A glutamate on a loop marks one edge of this binding site, beside a hydrophobic patch formed by a helix and neighbouring strands. The target is a WYL domain-containing protein from Erysipelotrichales, possibly a single domain of it.

Target sequence: MQDIRKLDTSADALRNSFDPYAYSKTKMYMYSGEPVAVFLRCHKMILNDVIDQFGQEIILQETKDSDYFIARIYSTETGIMYYAMQYALYCEILEPSELRERVRNNLRKALSVYEKDKA

Starting minibinder: GPARRERLRRRGHRVVLEAVRRGAVSKLLVMMVVALARHRARRRGESFEDALEAVLSQMGEDELERLLRQAREALAEAQ

Predicted structure:
Amino acid sequence: MQDIRKLDTSADALRNSFDPYAYSKTKMYMYSGEPVAVFLRCHKMILNDVIDQFGQEIILQETKDSDYFIARIYSTETGIMYYAMQYALYCEILEPSELRERVRNNLRKALSVYEKDKA
Amino acid sequence: GPARRERLRRRGHRVVLEAVRRGAVSKLLVMMVVALARHRARRRGESFEDALEAVLSQMGEDELERLLRQAREALAEAQ
């Protein structure tokens, strides 16, 4: 087919049209919000899961600690917060710092649920 | 350069396949490349070999060099 005549302007338009269509449906039915770039520090034991969850545009980087890697992912803030809460023992949001702080505060609240007063 | 990167990519493909065959995938960069290739293969219905080539084609020269070193180290440890 000739819809992809030149991957200059036409490819960008098709990409935007394809992405906006799928993007709009995803925003409407699953997670509303613009995707953002997020950096996660992940323990190697969740490597396959992180890739399964976010893997289509994931970028992985080594760290000085051979048990941990950095994942740059593209997803909605809500989806990433939920993931980081679920895997809090193995996954730390590094950036954006506002998202990191929100997760940290939520983890404090979650801990307090288990520390209820028995008096 | 481009020619050196291409040689590294071809070597990387061969050495990583051998590492997988021997279960010698203990080094993190090797694990990362294998995991990405397996995910791509499942998602696209490609062979692992084709998915691995696609993953390696996105790596820069320095990354390919580190991958080769780690894969060779993993293979040497498995002997």

All structures and binding outcomes here are computed, not measured.

The binder's second helix initially lays Met32, Ala35, Leu36 and His39 across the patch, which includes target Leu47, Ile51 and Leu60. On either side, binder Arg42 forms a salt bridge with target Asp52, and binder Arg66 with that glutamate, Glu62. Edits always change the binder, and each design is made from, and compared with, the best design so far.

## Design 1

Changing leucine 36 to valine and arginine 66 to tyrosine weakens predicted engagement of the target. The shorter valine only grazes target Ile51 and Leu60, where leucine packs, and tyrosine replaces the Glu62 salt bridge with a hydrogen bond. The binder shifts, and either loss could be responsible.

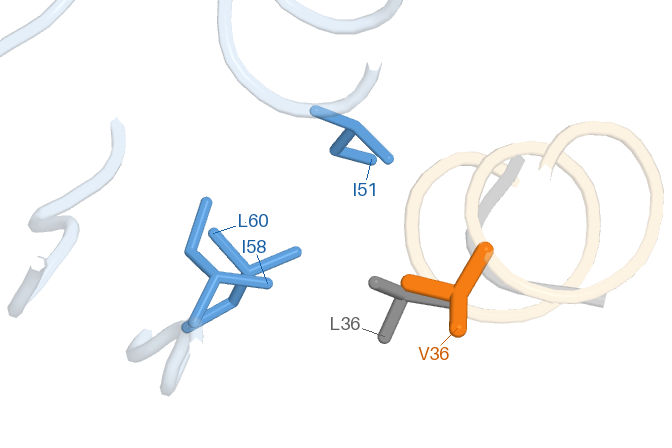
Leucine 36 (old, gray) to valine (new, orange), with target Ile51, Ile58 and Leu60 (blue). Only one of the repeated predictions is pictured each time, with dashes for its possible hydrogen bonds; a bond that most other predictions lack is treated as absent in the text.

## Design 2

The valine 15 to alanine, glutamine 58 to arginine variant is, as modelled, a stronger binder. Neither old residue holds the target steadily, and only Arg58 gains a contact, brushing target Lys6. That hardly explains the gain. Both edits are carried forward.

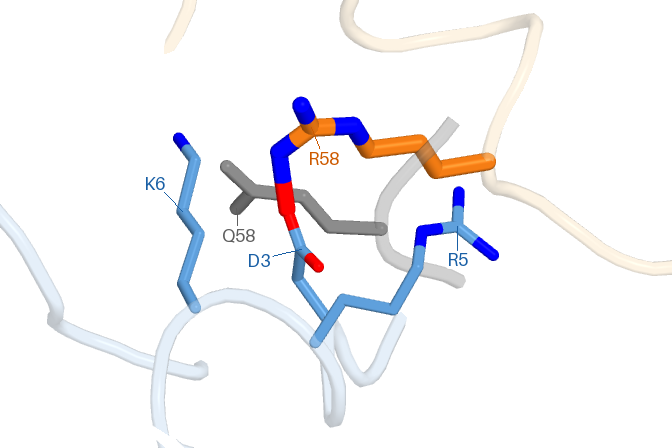
Glutamine 58 to arginine, with target Asp3, Arg5 and Lys6.

## Design 3

Changing leucine 29 to methionine and arginine 58 to asparagine loosens the predicted hold. Methionine packs against target Glu62 as leucine does, while asparagine loses the faint touch on Lys6. Such small differences leave the cause unclear.

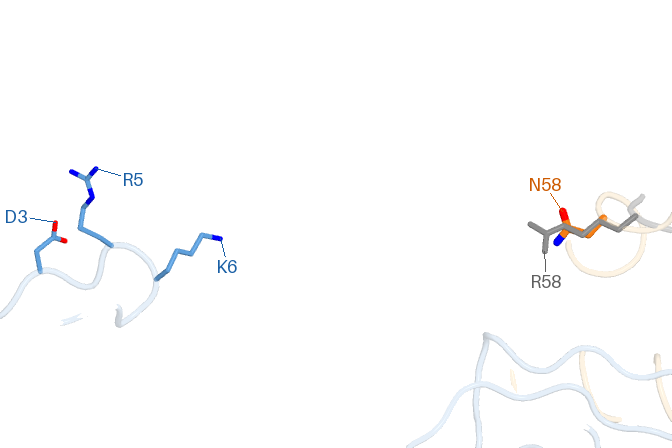
Arginine 58 to asparagine, with target Asp3, Arg5 and Lys6.

## Design 4

With arginine 42 to leucine and glutamate 63 to glutamine, computed engagement persists about unchanged, and neither edit is kept. The binder shifts, losing its salt bridge to target Asp52 and a glancing contact with Gln2. The bridge therefore seems dispensable.

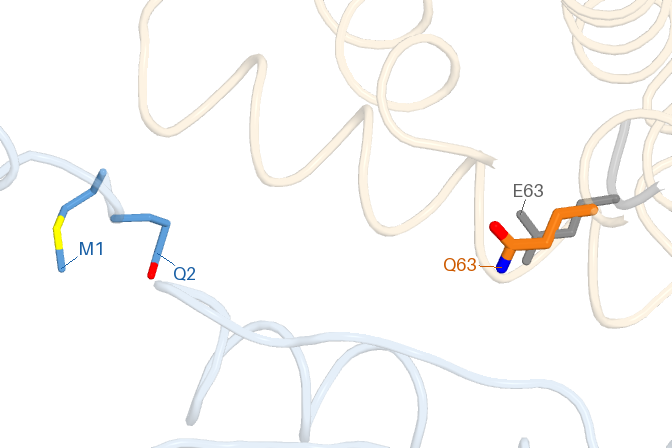
Glutamate 63 to glutamine, with target Met1 and Gln2.

## Design 5

Changing leucine 29 to isoleucine, histidine 39 to tryptophan and arginine 58 to tyrosine gives a modelled binder of similar strength. Isoleucine still meets target Glu62, tryptophan adds Asn16 and Gln56 to histidine's partners, and tyrosine reaches Arg15 and Ser17. However, the binder moves and its Leu28 leaves target Ser66. The larger rings bring no net benefit, and Design 2 remains the best design so far.

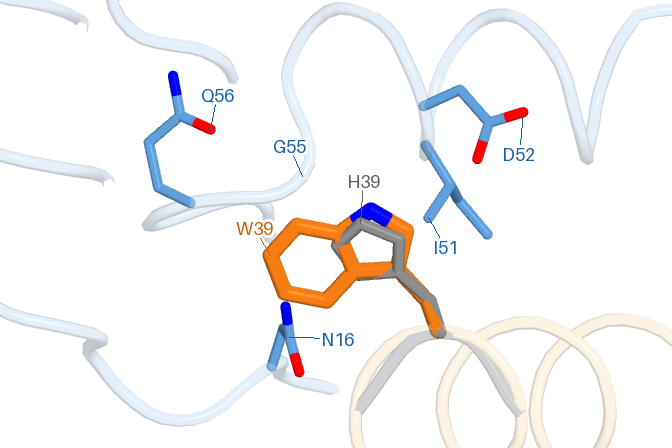
Histidine 39 to tryptophan, with target Asn16, Ile51, Gly55 and Gln56.

## Design 6

Changing leucine 28 to phenylalanine and arginine 40 to glutamate leaves the predicted hold looser. Position 40 makes no steady contact either way, while position 28 trades target Ser66 for Gln61, Glu62 and Phe69. The ring may displace the helix, since binder Met32 loses target Leu47 and binder Leu36 loses target Leu60.

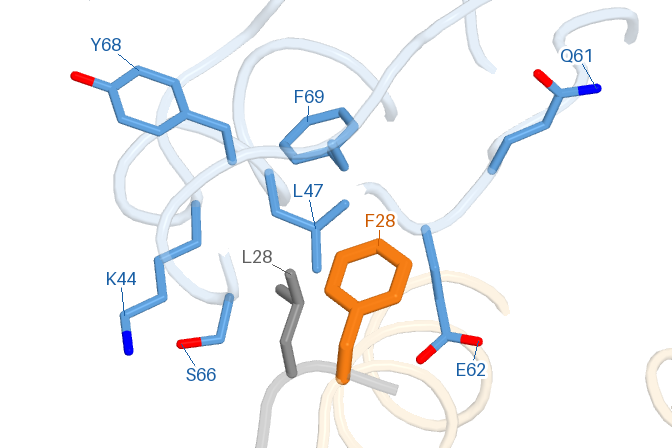
Leucine 28 to phenylalanine, with target Gln61, Glu62, Ser66 and Phe69.

## Design 7

With methionine 32 to lysine and arginine 66 to glutamate, predicted engagement falls sharply. The binder docks differently, with lysine keeping only Leu60 of methionine's target partners Leu47, Leu60 and Gln61, and the Glu62 bridge is gone. Both edits plausibly hurt: one brings charge to a greasy patch, and the other replaces attraction with like charges.

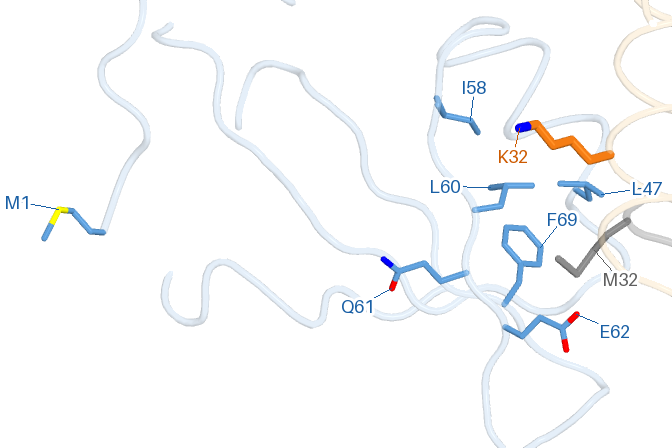
Methionine 32 to lysine, with target Leu47, Leu60 and Gln61.

## Design 8

Changing valine 33 to phenylalanine, alanine 35 to methionine and arginine 66 to asparagine yields a much weaker modelled binder. Position 33 stays out of contact, methionine meets target Leu47 as alanine does, and asparagine offers Glu62 only a hydrogen bond. Binder Leu28 and Met31 lose target Ser66 and Lys44, respectively. Crowding and the lost charge pair may both contribute.

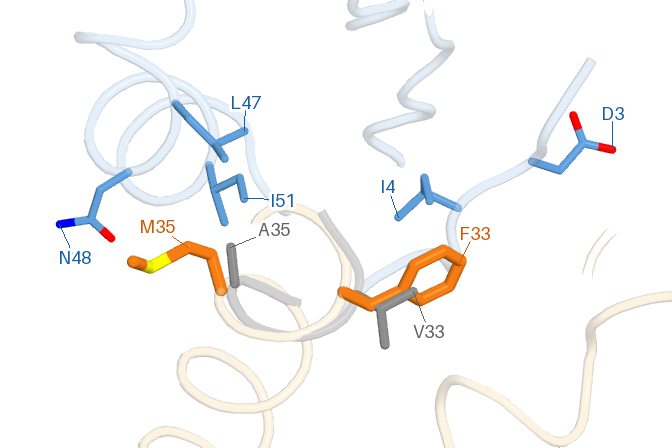
Alanine 35 to methionine and valine 33 to phenylalanine, with target Ile4, Leu47 and Ile51.

## Design 9

Changing leucine 29 to aspartate, valine 33 to glutamate and arginine 58 to tyrosine greatly loosens the predicted hold. No reliable complex emerges, so new contacts are unknown. Tyr58 is tolerated in Design 5, which casts suspicion on the acids, especially aspartate where leucine packs against the target's negative Glu62.

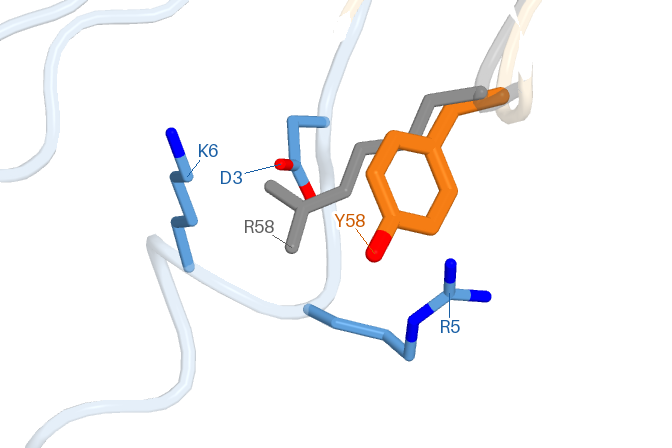
Arginine 58 to tyrosine, with target Asp3, Arg5 and Lys6.

## Design 10

With arginine 21 to alanine, histidine 39 to tyrosine and arginine 43 to glutamine, predicted engagement intensifies. Position 21 stays off the interface, position 43 releases target Gln56, and binder Arg66 now also packs against Glu62. Tyrosine covers target Ile51 and Gly55 as histidine does, perhaps more snugly, though its share of the gain is unknown. All three edits are carried forward.

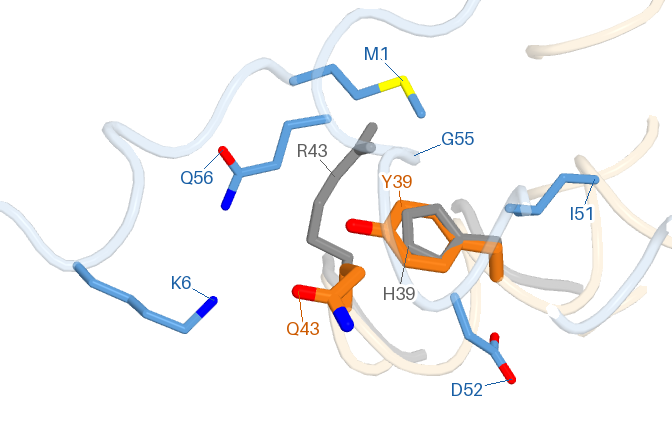
Histidine 39 to tyrosine and arginine 43 to glutamine, with target Ile51, Gly55 and Gln56.

## Design 11

The methionine 31 to glutamate, tyrosine 39 to histidine variant is modelled as a weaker binder. Glutamate turns light contact with target Lys44 and Leu47 into a salt bridge with Lys44, and histidine adds Asp52 and a hydrogen bond to Gln56, while binder Arg66 loses its extra packing. New polar contacts may not repay the cost of shedding water.

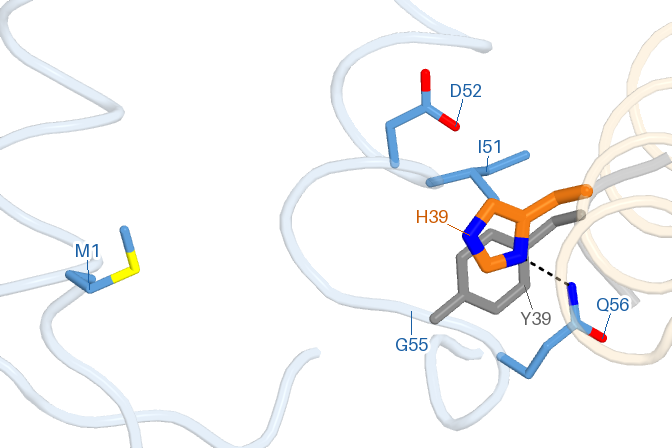
Tyrosine 39 to histidine, with target Ile51, Asp52, Gly55 and Gln56.

## Design 12

Changing methionine 32 to leucine, tyrosine 39 to tryptophan and arginine 66 to tyrosine leaves the predicted hold far looser. In a shifted complex, leucine exchanges target Gln61 for Phe69, tryptophan retains Ile51 and Gly55, and Tyr66 abandons Glu62 for Gln2. The broken salt bridge is a likely contributor.

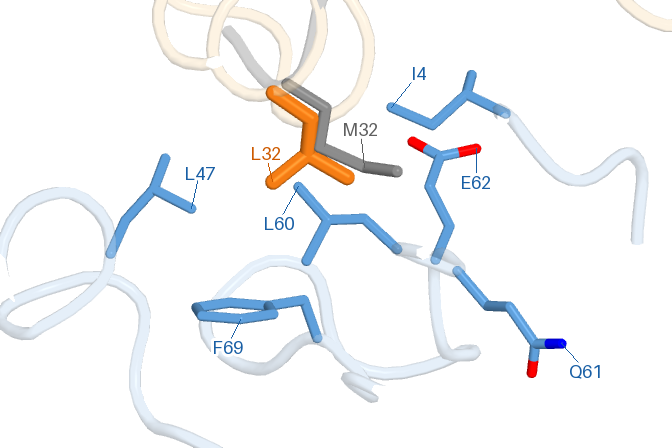
Methionine 32 to leucine, with target Leu47, Leu60, Gln61 and Phe69.

## Design 13

With tyrosine 39 to lysine and arginine 40 to tyrosine, computed engagement drops steeply. Lysine still lies on target Ile51 and Gly55, but a flexible, charged chain probably covers them less well than a ring. Position 40 also loses its contact with target Met1.

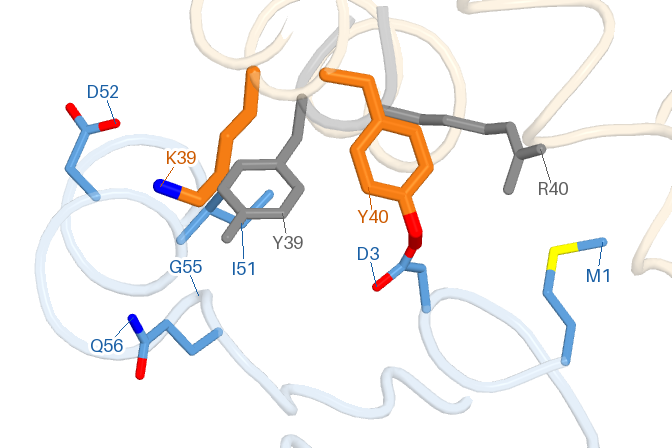
Tyrosine 39 to lysine and arginine 40 to tyrosine, with target Met1, Ile51 and Gly55.

## Design 14

Changing leucine 28 to isoleucine, methionine 32 to leucine and alanine 35 to glutamate gives a far weaker modelled binder. The prediction settles on no dependable arrangement. The original residues cover target Ser66, Phe69, Leu60 and Leu47, and a charge in place of the alanine against Leu47 seems especially unsuitable.

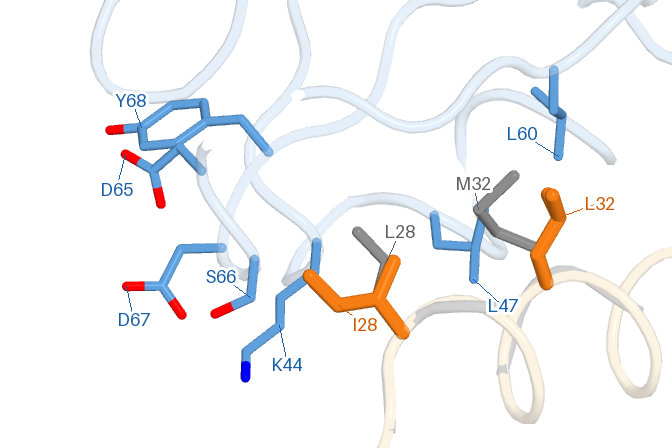
Methionine 32 to leucine and leucine 28 to isoleucine, with target Leu47, Leu60 and Ser66.

## Design 15

Changing leucine 29 to proline, methionine 32 to isoleucine and arginine 42 to lysine greatly relaxes the predicted hold. The binder's placement is too uncertain to read contacts. Proline may distort the contact helix, and branched isoleucine may lack methionine's reach toward target Leu47 and Leu60.

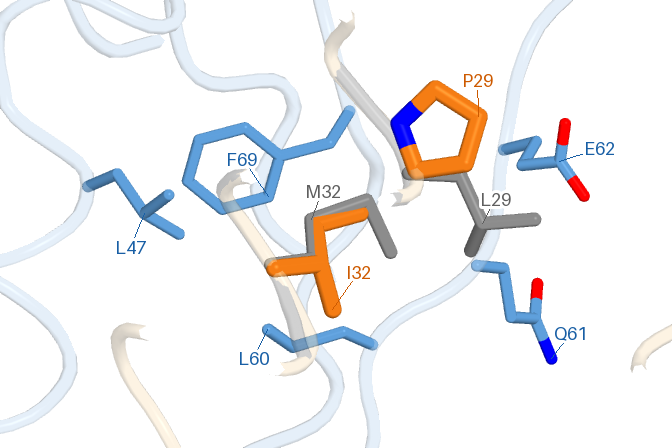
Methionine 32 to isoleucine and leucine 29 to proline, with target Leu47, Leu60 and Glu62.

## Design 16

With arginine 11 to glutamate, arginine 14 to glutamine and glutamate 63 to alanine, predicted engagement strengthens. None of these positions steadily touches the target before or after, so the effect is presumably indirect. Binder Leu28 gains target Tyr68, binder Met32 gains target Phe69, and binder Tyr39 forms a hydrogen bond to the backbone of target Gln56. All three edits are kept.

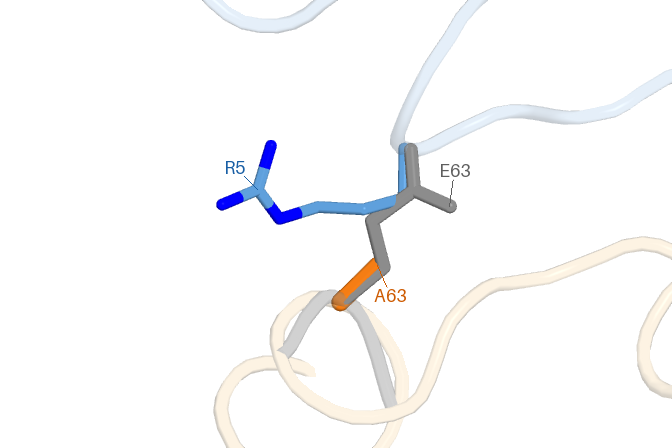
Glutamate 63 to alanine, with target Arg5.

## What the predictions favor

Design 16 is the best overall. It combines the edits of Designs 2, 10 and 16, and is predicted to bind far better than the start, with a confidently modelled interface.

Final sequence: GPARRERLRREGHQAVLEAVARGAVSKLLVMMVVALARYRARQRGESFEDALEAVLSRMGEDALERLLRQAREALAEAQ

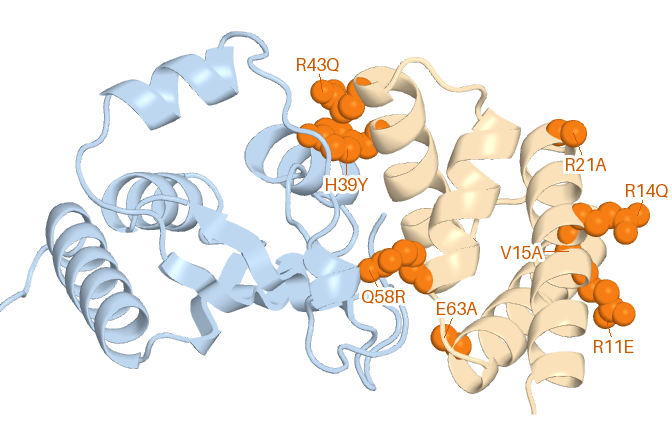
The final complex, with the target pale blue, the binder pale orange and side chains that differ from the start as orange spheres.

The predictions favor a hydrophobic stripe along the binder's second helix. Leu28 sits against target Lys44, Ser66, Tyr68 and Phe69, and Leu29 against Ile4 and Glu62. Flexible Met32 spans target Ile4, Leu47, Leu60 and Phe69, small Ala35 meets Leu47, and Leu36 reaches Ile4, Ile51 and Leu60. Position 39 suits an aromatic ring over target Ile51 and Gly55, with tyrosine also bonding to the Gln56 backbone.

At the edges, binder Arg66 paired with target Glu62 appears more important than binder Arg42 paired with target Asp52. The predictions disfavor charge or proline within the stripe, a bulky ring at 28, a shorter chain at 36, and replacing Met32 or Arg66. Because every design combines edits, each of these preferences is an inference.